The target is the bacterial protein CheW.

Target sequence: MSDITTLQYLTFALGEEVFALETGCVREVIELVPVTRIPKTPPFMRGVINLRGHAVPVVDLRIKFDMPTAHDTVNTCIIIVDVEVEGENCYMGAIVDSVREVFEMTSDQINPPPRMGTSIRADFIRGMGKQNEEFIMILDIGKVFSQEELALVLEKEGTEA

Starting binder sequence: GPPGYYIYRPEDKGELVDLYVPKDPDVVEIRSHPIPPKPGRRFLVFLYDKDDNPLAILTVEAQ

Structure prediction before any mutation:
Amino acid sequence: MSDITTLQYLTFALGEEVFALETGCVREVIELVPVTRIPKTPPFMRGVINLRGHAVPVVDLRIKFDMPTAHDTVNTCIIIVDVEVEGENCYMGAIVDSVREVFEMTSDQINPPPRMGTSIRADFIRGMGKQNEEFIMILDIGKVFSQEELALVLEKEGTEA
Amino acid sequence: GPPGYYIYRPEDKGELVDLYVPKDPDVVEIRSHPIPPKPGRRFLVFLYDKDDNPLAILTVEAQ
Repeated sequence: MSDITTLQYLTFALGEEVFALETGCVREVIELVPVTRIPKTPPFMRGVINLRGHAVPVVDLRIKFDMPTAHDTVNTCIIIVDVEVEGENCYMGAIVDSVREVFEMTSDQINPPPRMGTSIRADFIRGMGKQNEEFIMILDIGKVFSQEELALVLEKEGTEA
Repeated sequence: GPPGYYIYRPEDKGELVDLYVPKDPDVVEIRSHPIPPKPGRRFLVFLYDKDDNPLAILTVEAQ
């Protein structure tokens, strides 16, 4: 018998590259809204938005993954995700060039990430998929945020609730 | 039509012609992608209660 697992993925673009993350952690997809800068944060940390009374830190994935800097356009979106940091669920935002579509992929369709040819850290990558002749890099979004963003989230929970 | 459908206007949101939301009195808010998906593409619809707690995430095909 097959032990194949089927999951849904939300695909999005950073430059000319296609990425995906599991839909289970997605809370919302919104248009780019004004972001309040936080001093002394890494360049990829765009700042904080006010999402219906909640302060949500926002990371620019184009910068975090060292992609060509894109202009913000009408297609630019923030993907709001719910991730666990130190045993607590936190909302985080990811700025992307555009959100594409949802597709399903079985676990046997996901291959190990390439060992060469990308500057993206291997622990950010869950695997590699393919749809319609396009390679899709599947992110472990919790890992993408957890390192540098953890300190910012912890500092802000004391002040913004 | 069936209960709980939502229609996006092109100038504001995507288009959802028919959306069958389960009968659930706790559903107060429906959100989706800010940019309408092309016909035949699948996208997410998010259902929330009055306190902004997520109730469900639906995958819907655009018309």

Every structure and outcome here is computed, reflecting a model's judgement of the interface, and none has been confirmed by experiment.

What do L44A and Y48W, both in the binder's fourth strand, do to the starting design? The model cannot place this parent reliably, so Leu44 and Tyr48 have no known partners. The new design scores below it. Its position is just as uncertain, leaving no contacts to explain the drop.

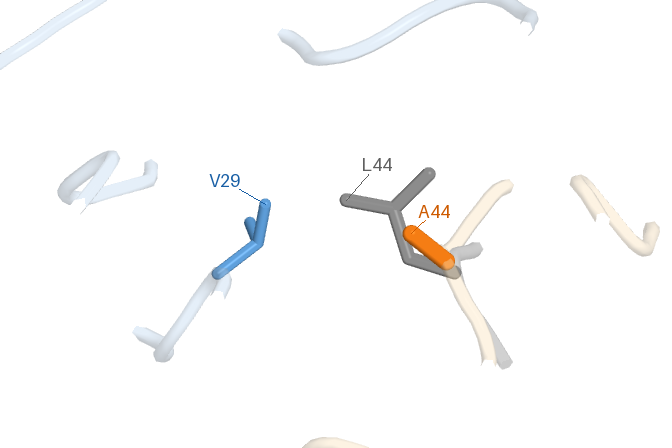
L44A near the target's Val29, with the old binder laid onto the new pose, the old side chain gray, the new one orange and target residues blue. Each close-up shows one of several predicted models, with close polar atoms joined by dashes; the discussion ignores those that don't recur across predictions.

How about R31E in the third strand with R42H, F43K and F46L in the fourth, again at positions without known partners? Predicted binding is weaker. The binder still has no dependable placement, so the cause is unclear and the starting design remains the parent.

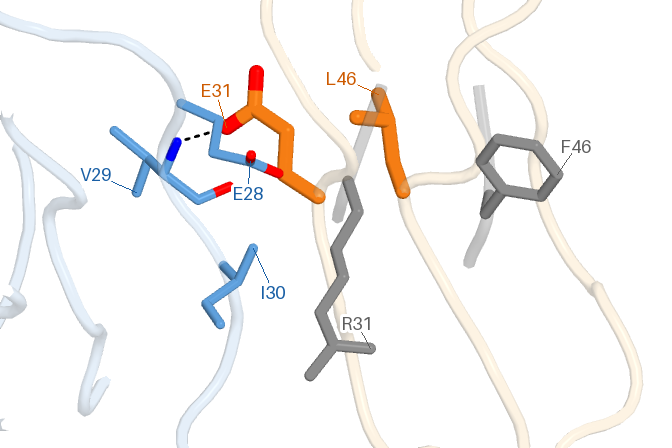
R31E and F46L with the target's Glu28, Val29 and Ile30, the old binder laid onto the new pose.

What follows from G1Q at the binder's tip and F43E in the fourth strand, where the parent's contacts are likewise unknown? The modelled interaction gets much stronger, and this design becomes the parent. The binder now docks convincingly, yet neither Gln1 nor Glu43 steadily touches the target. Any benefit is presumably indirect, and the credit cannot be divided.

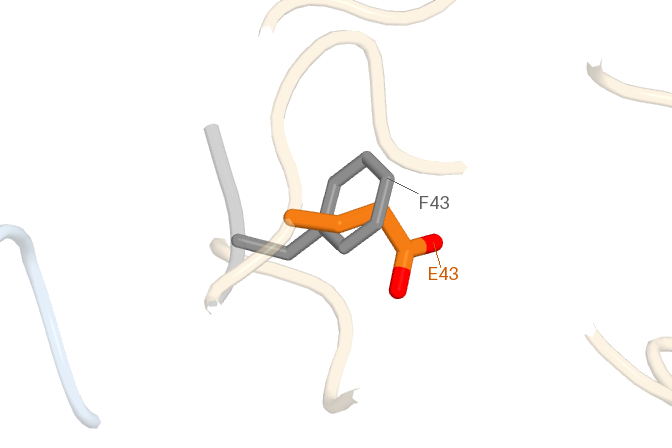
F43E, with the old binder laid onto the new pose and no target residue close enough to draw.

What if the binder takes D52Y and P54Y in a loop and T59N in the fifth strand? Asp52 holds the target's Arg27 through a salt bridge and a backbone hydrogen bond, Pro54 rests against that arginine, and Thr59 hydrogen-bonds to the backbone of the target's Val102. This design scores far below the parent and has no reliable placement. Trading an acid and a compact proline for bulky rings may spoil the fit around Arg27, though Asn59 could also contribute.

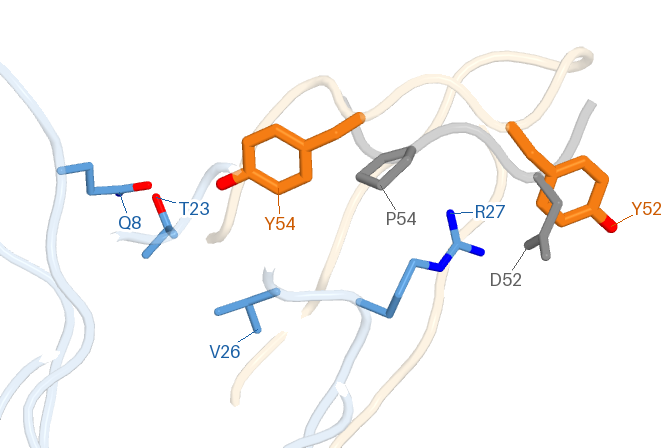
P54Y and D52Y laid onto the parent's pose, with the target's Gln8, Thr23, Val26 and Arg27.

Where do L16E, H33F and P37D lead? Leu16 and Pro37 sit in loops without lasting target contact, while His33, in the third strand, lies against the target's Val29, Ile30 and Glu31. Predicted binding is stronger, and all three substitutions carry forward. Phe33 keeps those partners and adds the target's Cys77 and Val99, while Glu16 and Asp37 gain none. A larger, nonpolar ring plausibly suits this mostly hydrophobic patch, although it is not tested alone.

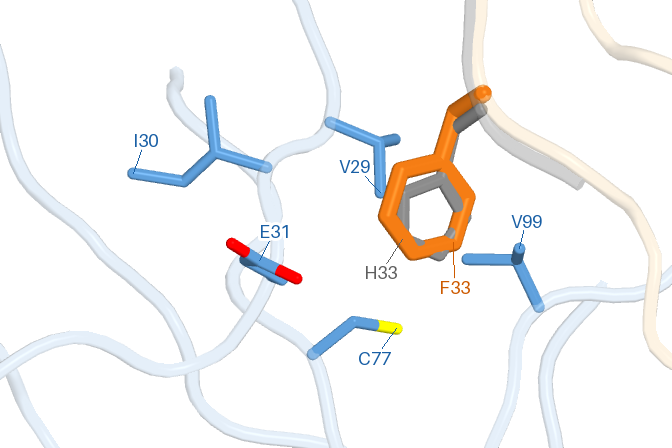
H33F with the target's Val29, Ile30, Glu31, Cys77 and Val99.

What comes of D12Y and K38E in loops and I30Q in the third strand, where none of the binder's old residues steadily meets the target? The modelled interaction gets weaker. The replacements make no steady contact either, so the interface offers no explanation.

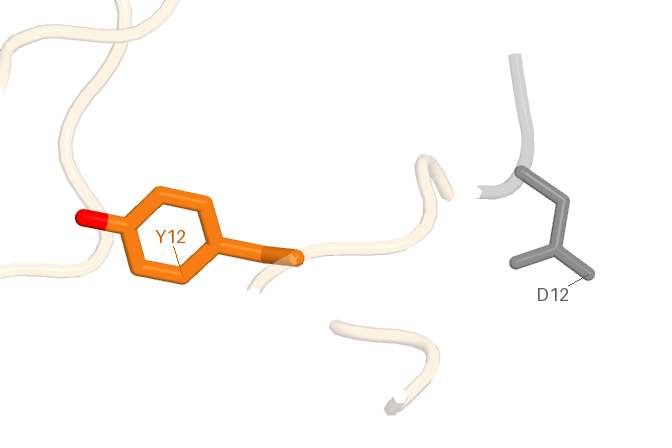
D12Y, with the old binder laid onto the new pose and no target residue close enough to draw.

And if I30Q is paired instead with K23R, at another binder loop position lacking a regular partner? Predicted binding is much weaker, and the model can no longer place the binder with confidence. Both designs containing Gln30 fall behind, so the binder's Ile30 may support its fold, but the other substitutions leave that uncertain.

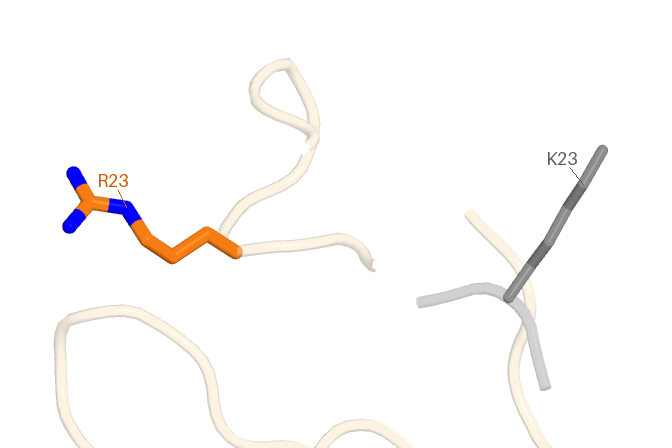
K23R laid onto the parent's pose, with no target residue close enough to draw.

How does the binder respond to R31K, F33L, R42K and Y48V? Arg31 forms a salt bridge with the target's Glu28 while lying near its like-charged Arg27 and Arg52. Phe33 covers the hydrophobic patch, Arg42 pairs with the target's Glu101, and Tyr48 leans on Arg27 and hydrogen-bonds to its backbone.

The design scores far below the parent. Lys31 keeps its salt bridge, but Leu33 touches only Val29, Lys42 just grazes Glu101, and Val48 loses steady contact. Nearby, the binder's Leu44 slides from the target's Val99 and Glu101 to Val29, and its Asp52 switches salt bridges from Arg27 to Arg52. The smaller side chains probably loosen the fit in several places at once.

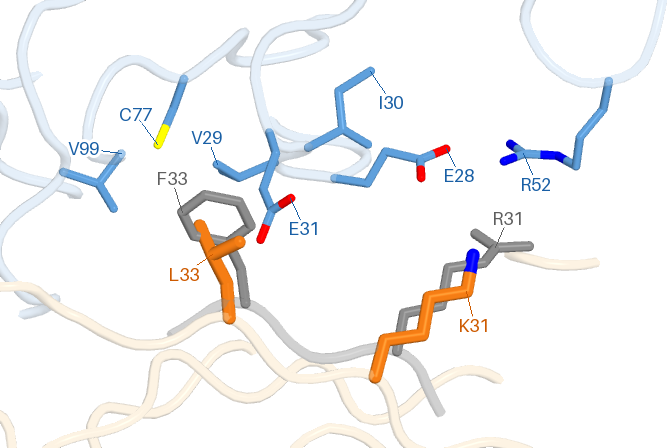
F33L and R31K with the target's Glu28, Val29, Ile30, Glu31, Arg52, Cys77 and Val99.

What about L44I, D52L, P54A and I57V? Leu44 nestles against the target's Leu10, Val99 and Glu101, and Asp52 and Pro54 flank its Arg27. In the fifth strand, Ile57 makes a backbone hydrogen bond to the target's Gln8 and touches its Thr23, Val26 and Val102. The modelled interaction gets much weaker, and the docking becomes uncertain. Leucine cannot replace the salt bridge of Asp52, and the other substitutions may erode packing.

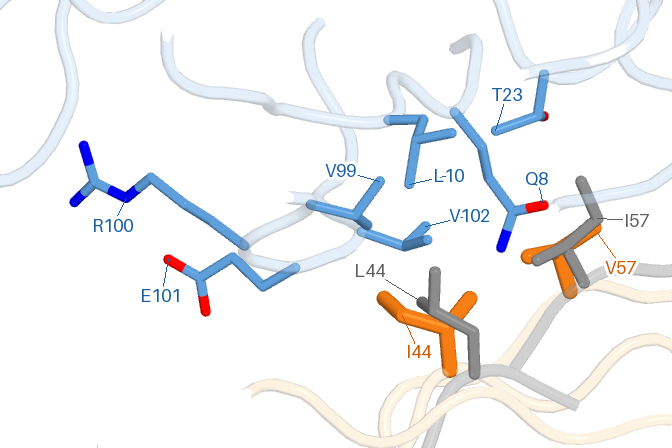
L44I and I57V with the target's Gln8, Leu10, Thr23, Val99, Arg100, Glu101 and Val102.

What happens when F33L and F46I swap two aromatic rings for branched side chains? Phe33 spans the patch from the target's Val29 to Val99, and Phe46, in the fourth strand, lies across its Arg27, Glu28 and Val29. Predicted binding is weaker. Leu33 holds most of the patch but misses Val99, Ile46 keeps only Glu28, and neighboring contacts shift. The broad rings seem to cover these target strands more fully.

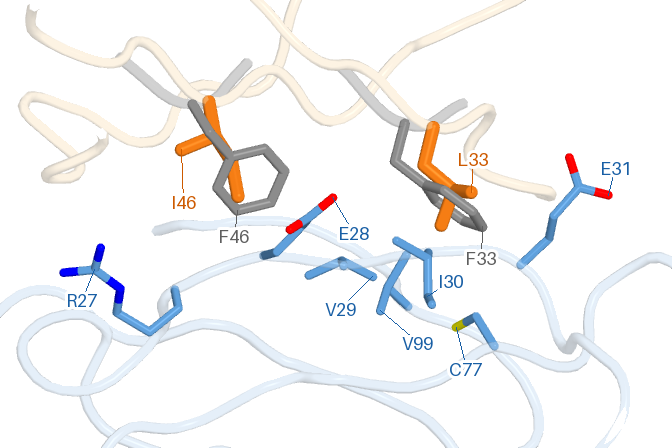
F33L and F46I with the target's Arg27 through Glu31, Cys77 and Val99.

How does a design with D24N, I57V, L58E and T59V fare? Asp24 is in a loop with no steady partner. The other three approach the target's Val102, with Ile57 packing against it, Leu58 brushing it and Thr59 bonding to its backbone.

It scores far below the parent. Val57 keeps the Gln8 bond and Thr23 contact but loses Val26 and Val102. Asn24 and Glu58 find no lasting partner, and Val59 touches Val102 without a hydrogen bond. The shorter side chain at 57 and missing hydroxyl at 59 likely loosen this strand's hold.

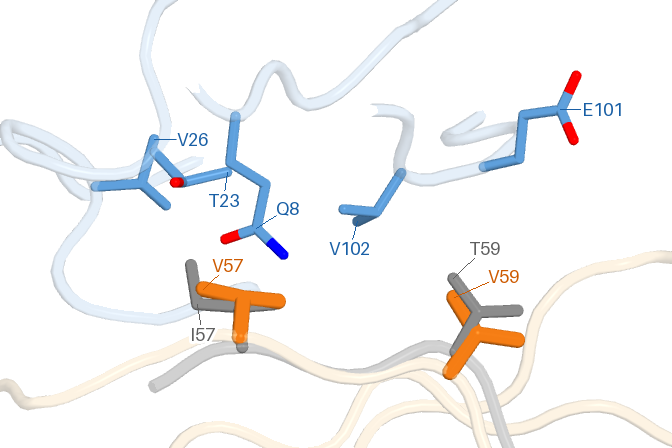
I57V and T59V with the target's Gln8, Thr23, Val26, Glu101 and Val102.

What do the charged substitutions F33K and N53E bring? Phe33 fills the hydrophobic patch, while Asn53, in a loop, only skims the target's Arg27. The modelled interaction gets weaker. Glu53 gains a salt bridge with Arg27, but Lys33 retains just the target's Val29 and Cys77. The new charge pair apparently fails to repay the lost packing.

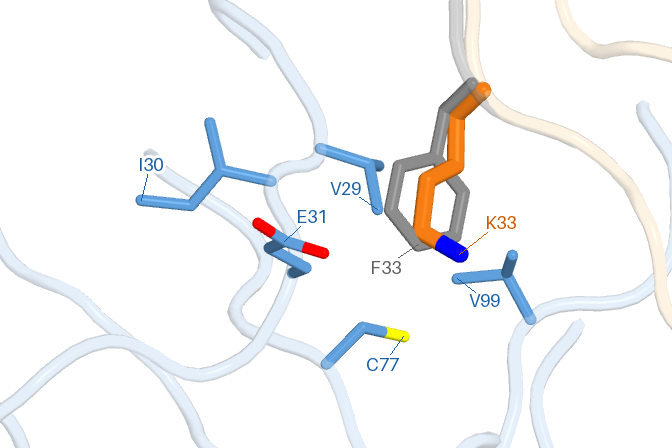
F33K with the target's Val29, Ile30, Glu31, Cys77 and Val99.

What is the effect of R42E and L44K in the fourth strand? Arg42 pairs with the target's Glu101, and Leu44 sits against that residue, Leu10 and Val99. Predicted binding is much weaker, with no dependable placement. Glu42 would face a like charge and Lys44 would bring a charge onto nonpolar surface, so either could be responsible.

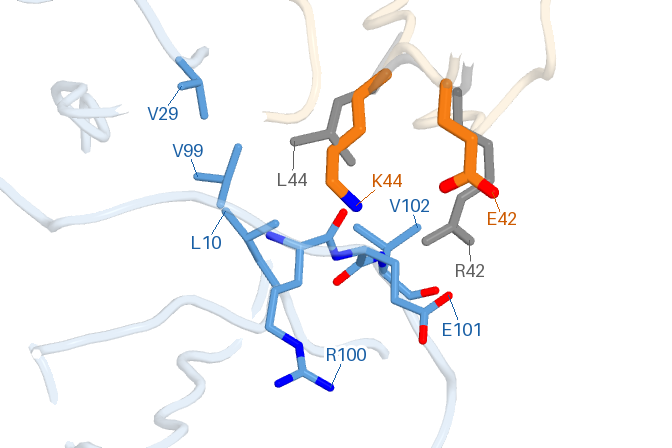
L44K and R42E laid onto the parent's pose, with the target's Leu10, Val29 and Val99 through Val102.

Suppose the binder carries F46I, D52E, P54M and L58A: what then? Phe46, Asp52 and Pro54 all meet the target's Arg27, while Leu58 has only a glancing contact with its Val102. The design scores far below the parent, and its docking is unresolved. The binder stays docked in the earlier design with Ile46, so the longer side chains at 52 and 54 are suspects, though Ala58 cannot be excluded.

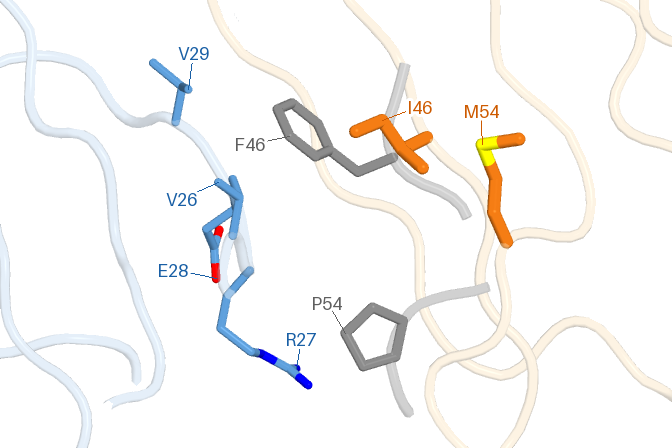
P54M and F46I laid onto the parent's pose, with the target's Val26 through Val29.

What do K13R, F33Y and F46D do? Lys13 is a loop residue without steady contact, whereas Phe33 and Phe46 both rest on the target's Val29 and its neighbors. The modelled interaction gets much weaker, and the binder docks differently. Tyr33 now meets the target's Gln8 and Val102, while Asp46 bonds to the Val102 backbone beside the like-charged Glu101. Arg13 remains unengaged. The added polarity, especially at 46, may disfavor the original arrangement.

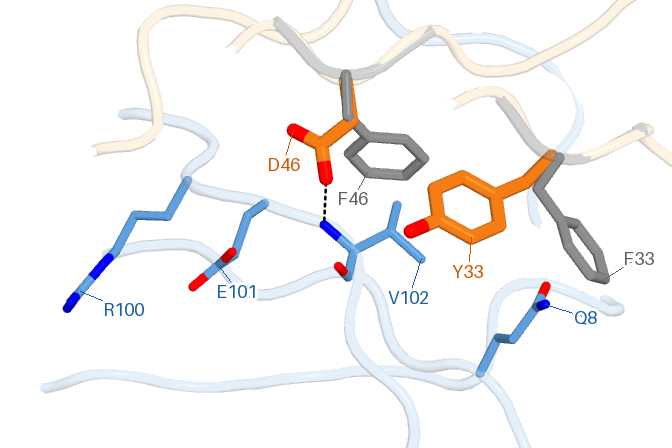
F33Y and F46D with the target's Gln8, Arg100, Glu101 and Val102, the old binder laid onto the new pose.

How do I7V, D12Y, E43F and A56K play out? They fall in the first strand, a loop, the fourth strand and the fifth, and none of the old residues steadily touches the target. This design scores above the parent and replaces it. The new residues make no steady contact either, so the gain is unexplained. With phenylalanine restored, Glu43 is evidently dispensable here, and Tyr12, seen earlier in a design that fell behind, is tolerated.

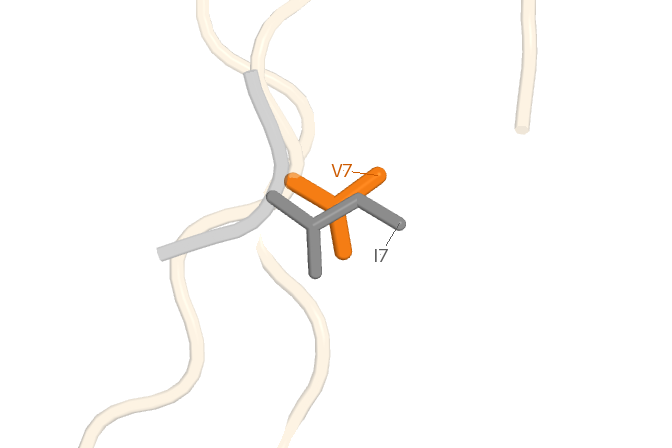
I7V, with no target residue close enough to draw.

What results from R31P, F46M, D52E and I57G? In this parent, Arg31 pairs with the target's Glu28, Phe46 covers its Glu28 and Val29, Asp52 holds its Arg27, and Ile57 lies among its Thr23, Val26 and Val102. Predicted binding is much weaker, and the model finds no convincing placement. Proline and glycine both tend to destabilize strands, and here they would also remove a salt bridge and hydrophobic packing.

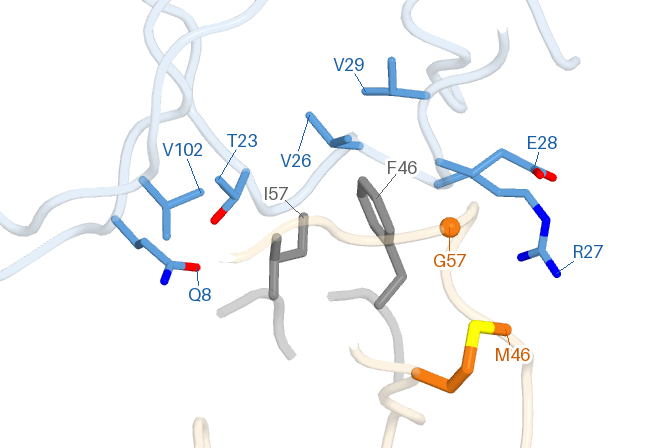
I57G and F46M laid onto the parent's pose, with the target's Gln8, Thr23, Val26 through Val29 and Val102.

The best design overall carries G1Q, I7V, D12Y, L16E, H33F, P37D and A56K, with position 43 back to phenylalanine. It scores far above the start, and its interface is predicted with confidence.

Final binder sequence: QPPGYYVYRPEYKGEEVDLYVPKDPDVVEIRSFPIPDKPGRRFLVFLYDKDDNPLKILTVEAQ

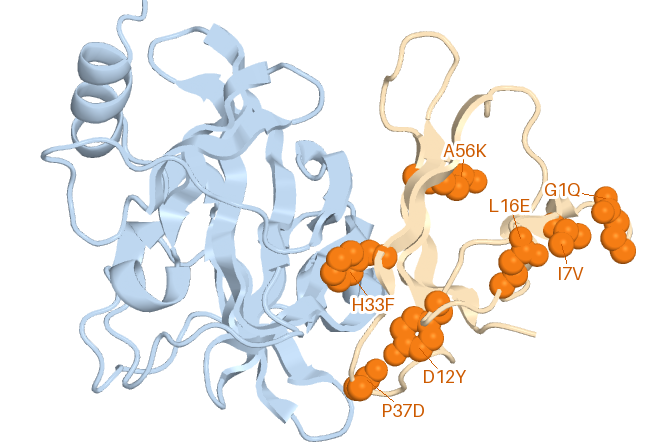
The final complex, with the target pale blue, the binder pale orange and side chains that differ from the start as orange spheres.

The predictions favor a binder that lays nonpolar side chains across CheW's strands: Phe33 on the patch around the target's Val29, Cys77 and Val99, Phe46 on its Glu28 and Val29, Leu44 on its Leu10 and Val99, and Ile57 among its Thr23, Val26 and Val102. The binder's Ile35 and Pro36 add packing against the target's Arg100 and Asn75.

Around that core, they favor complementary charges and hydrogen bonds. The binder's Arg31 and Arg42 pair with the target's Glu28 and Glu101, its Asp52, Tyr48 and Pro54 surround the target's Arg27, and its Thr59 hydroxyl bonds to the backbone of the target's Val102.

They disfavor designs that shrink the packing residues, put charges in their place, reverse the charge at 42, or replace Asp52, even with glutamate. Positions outside the interface also sway the predictions, and since substitutions always come in groups, each individual preference remains an inference.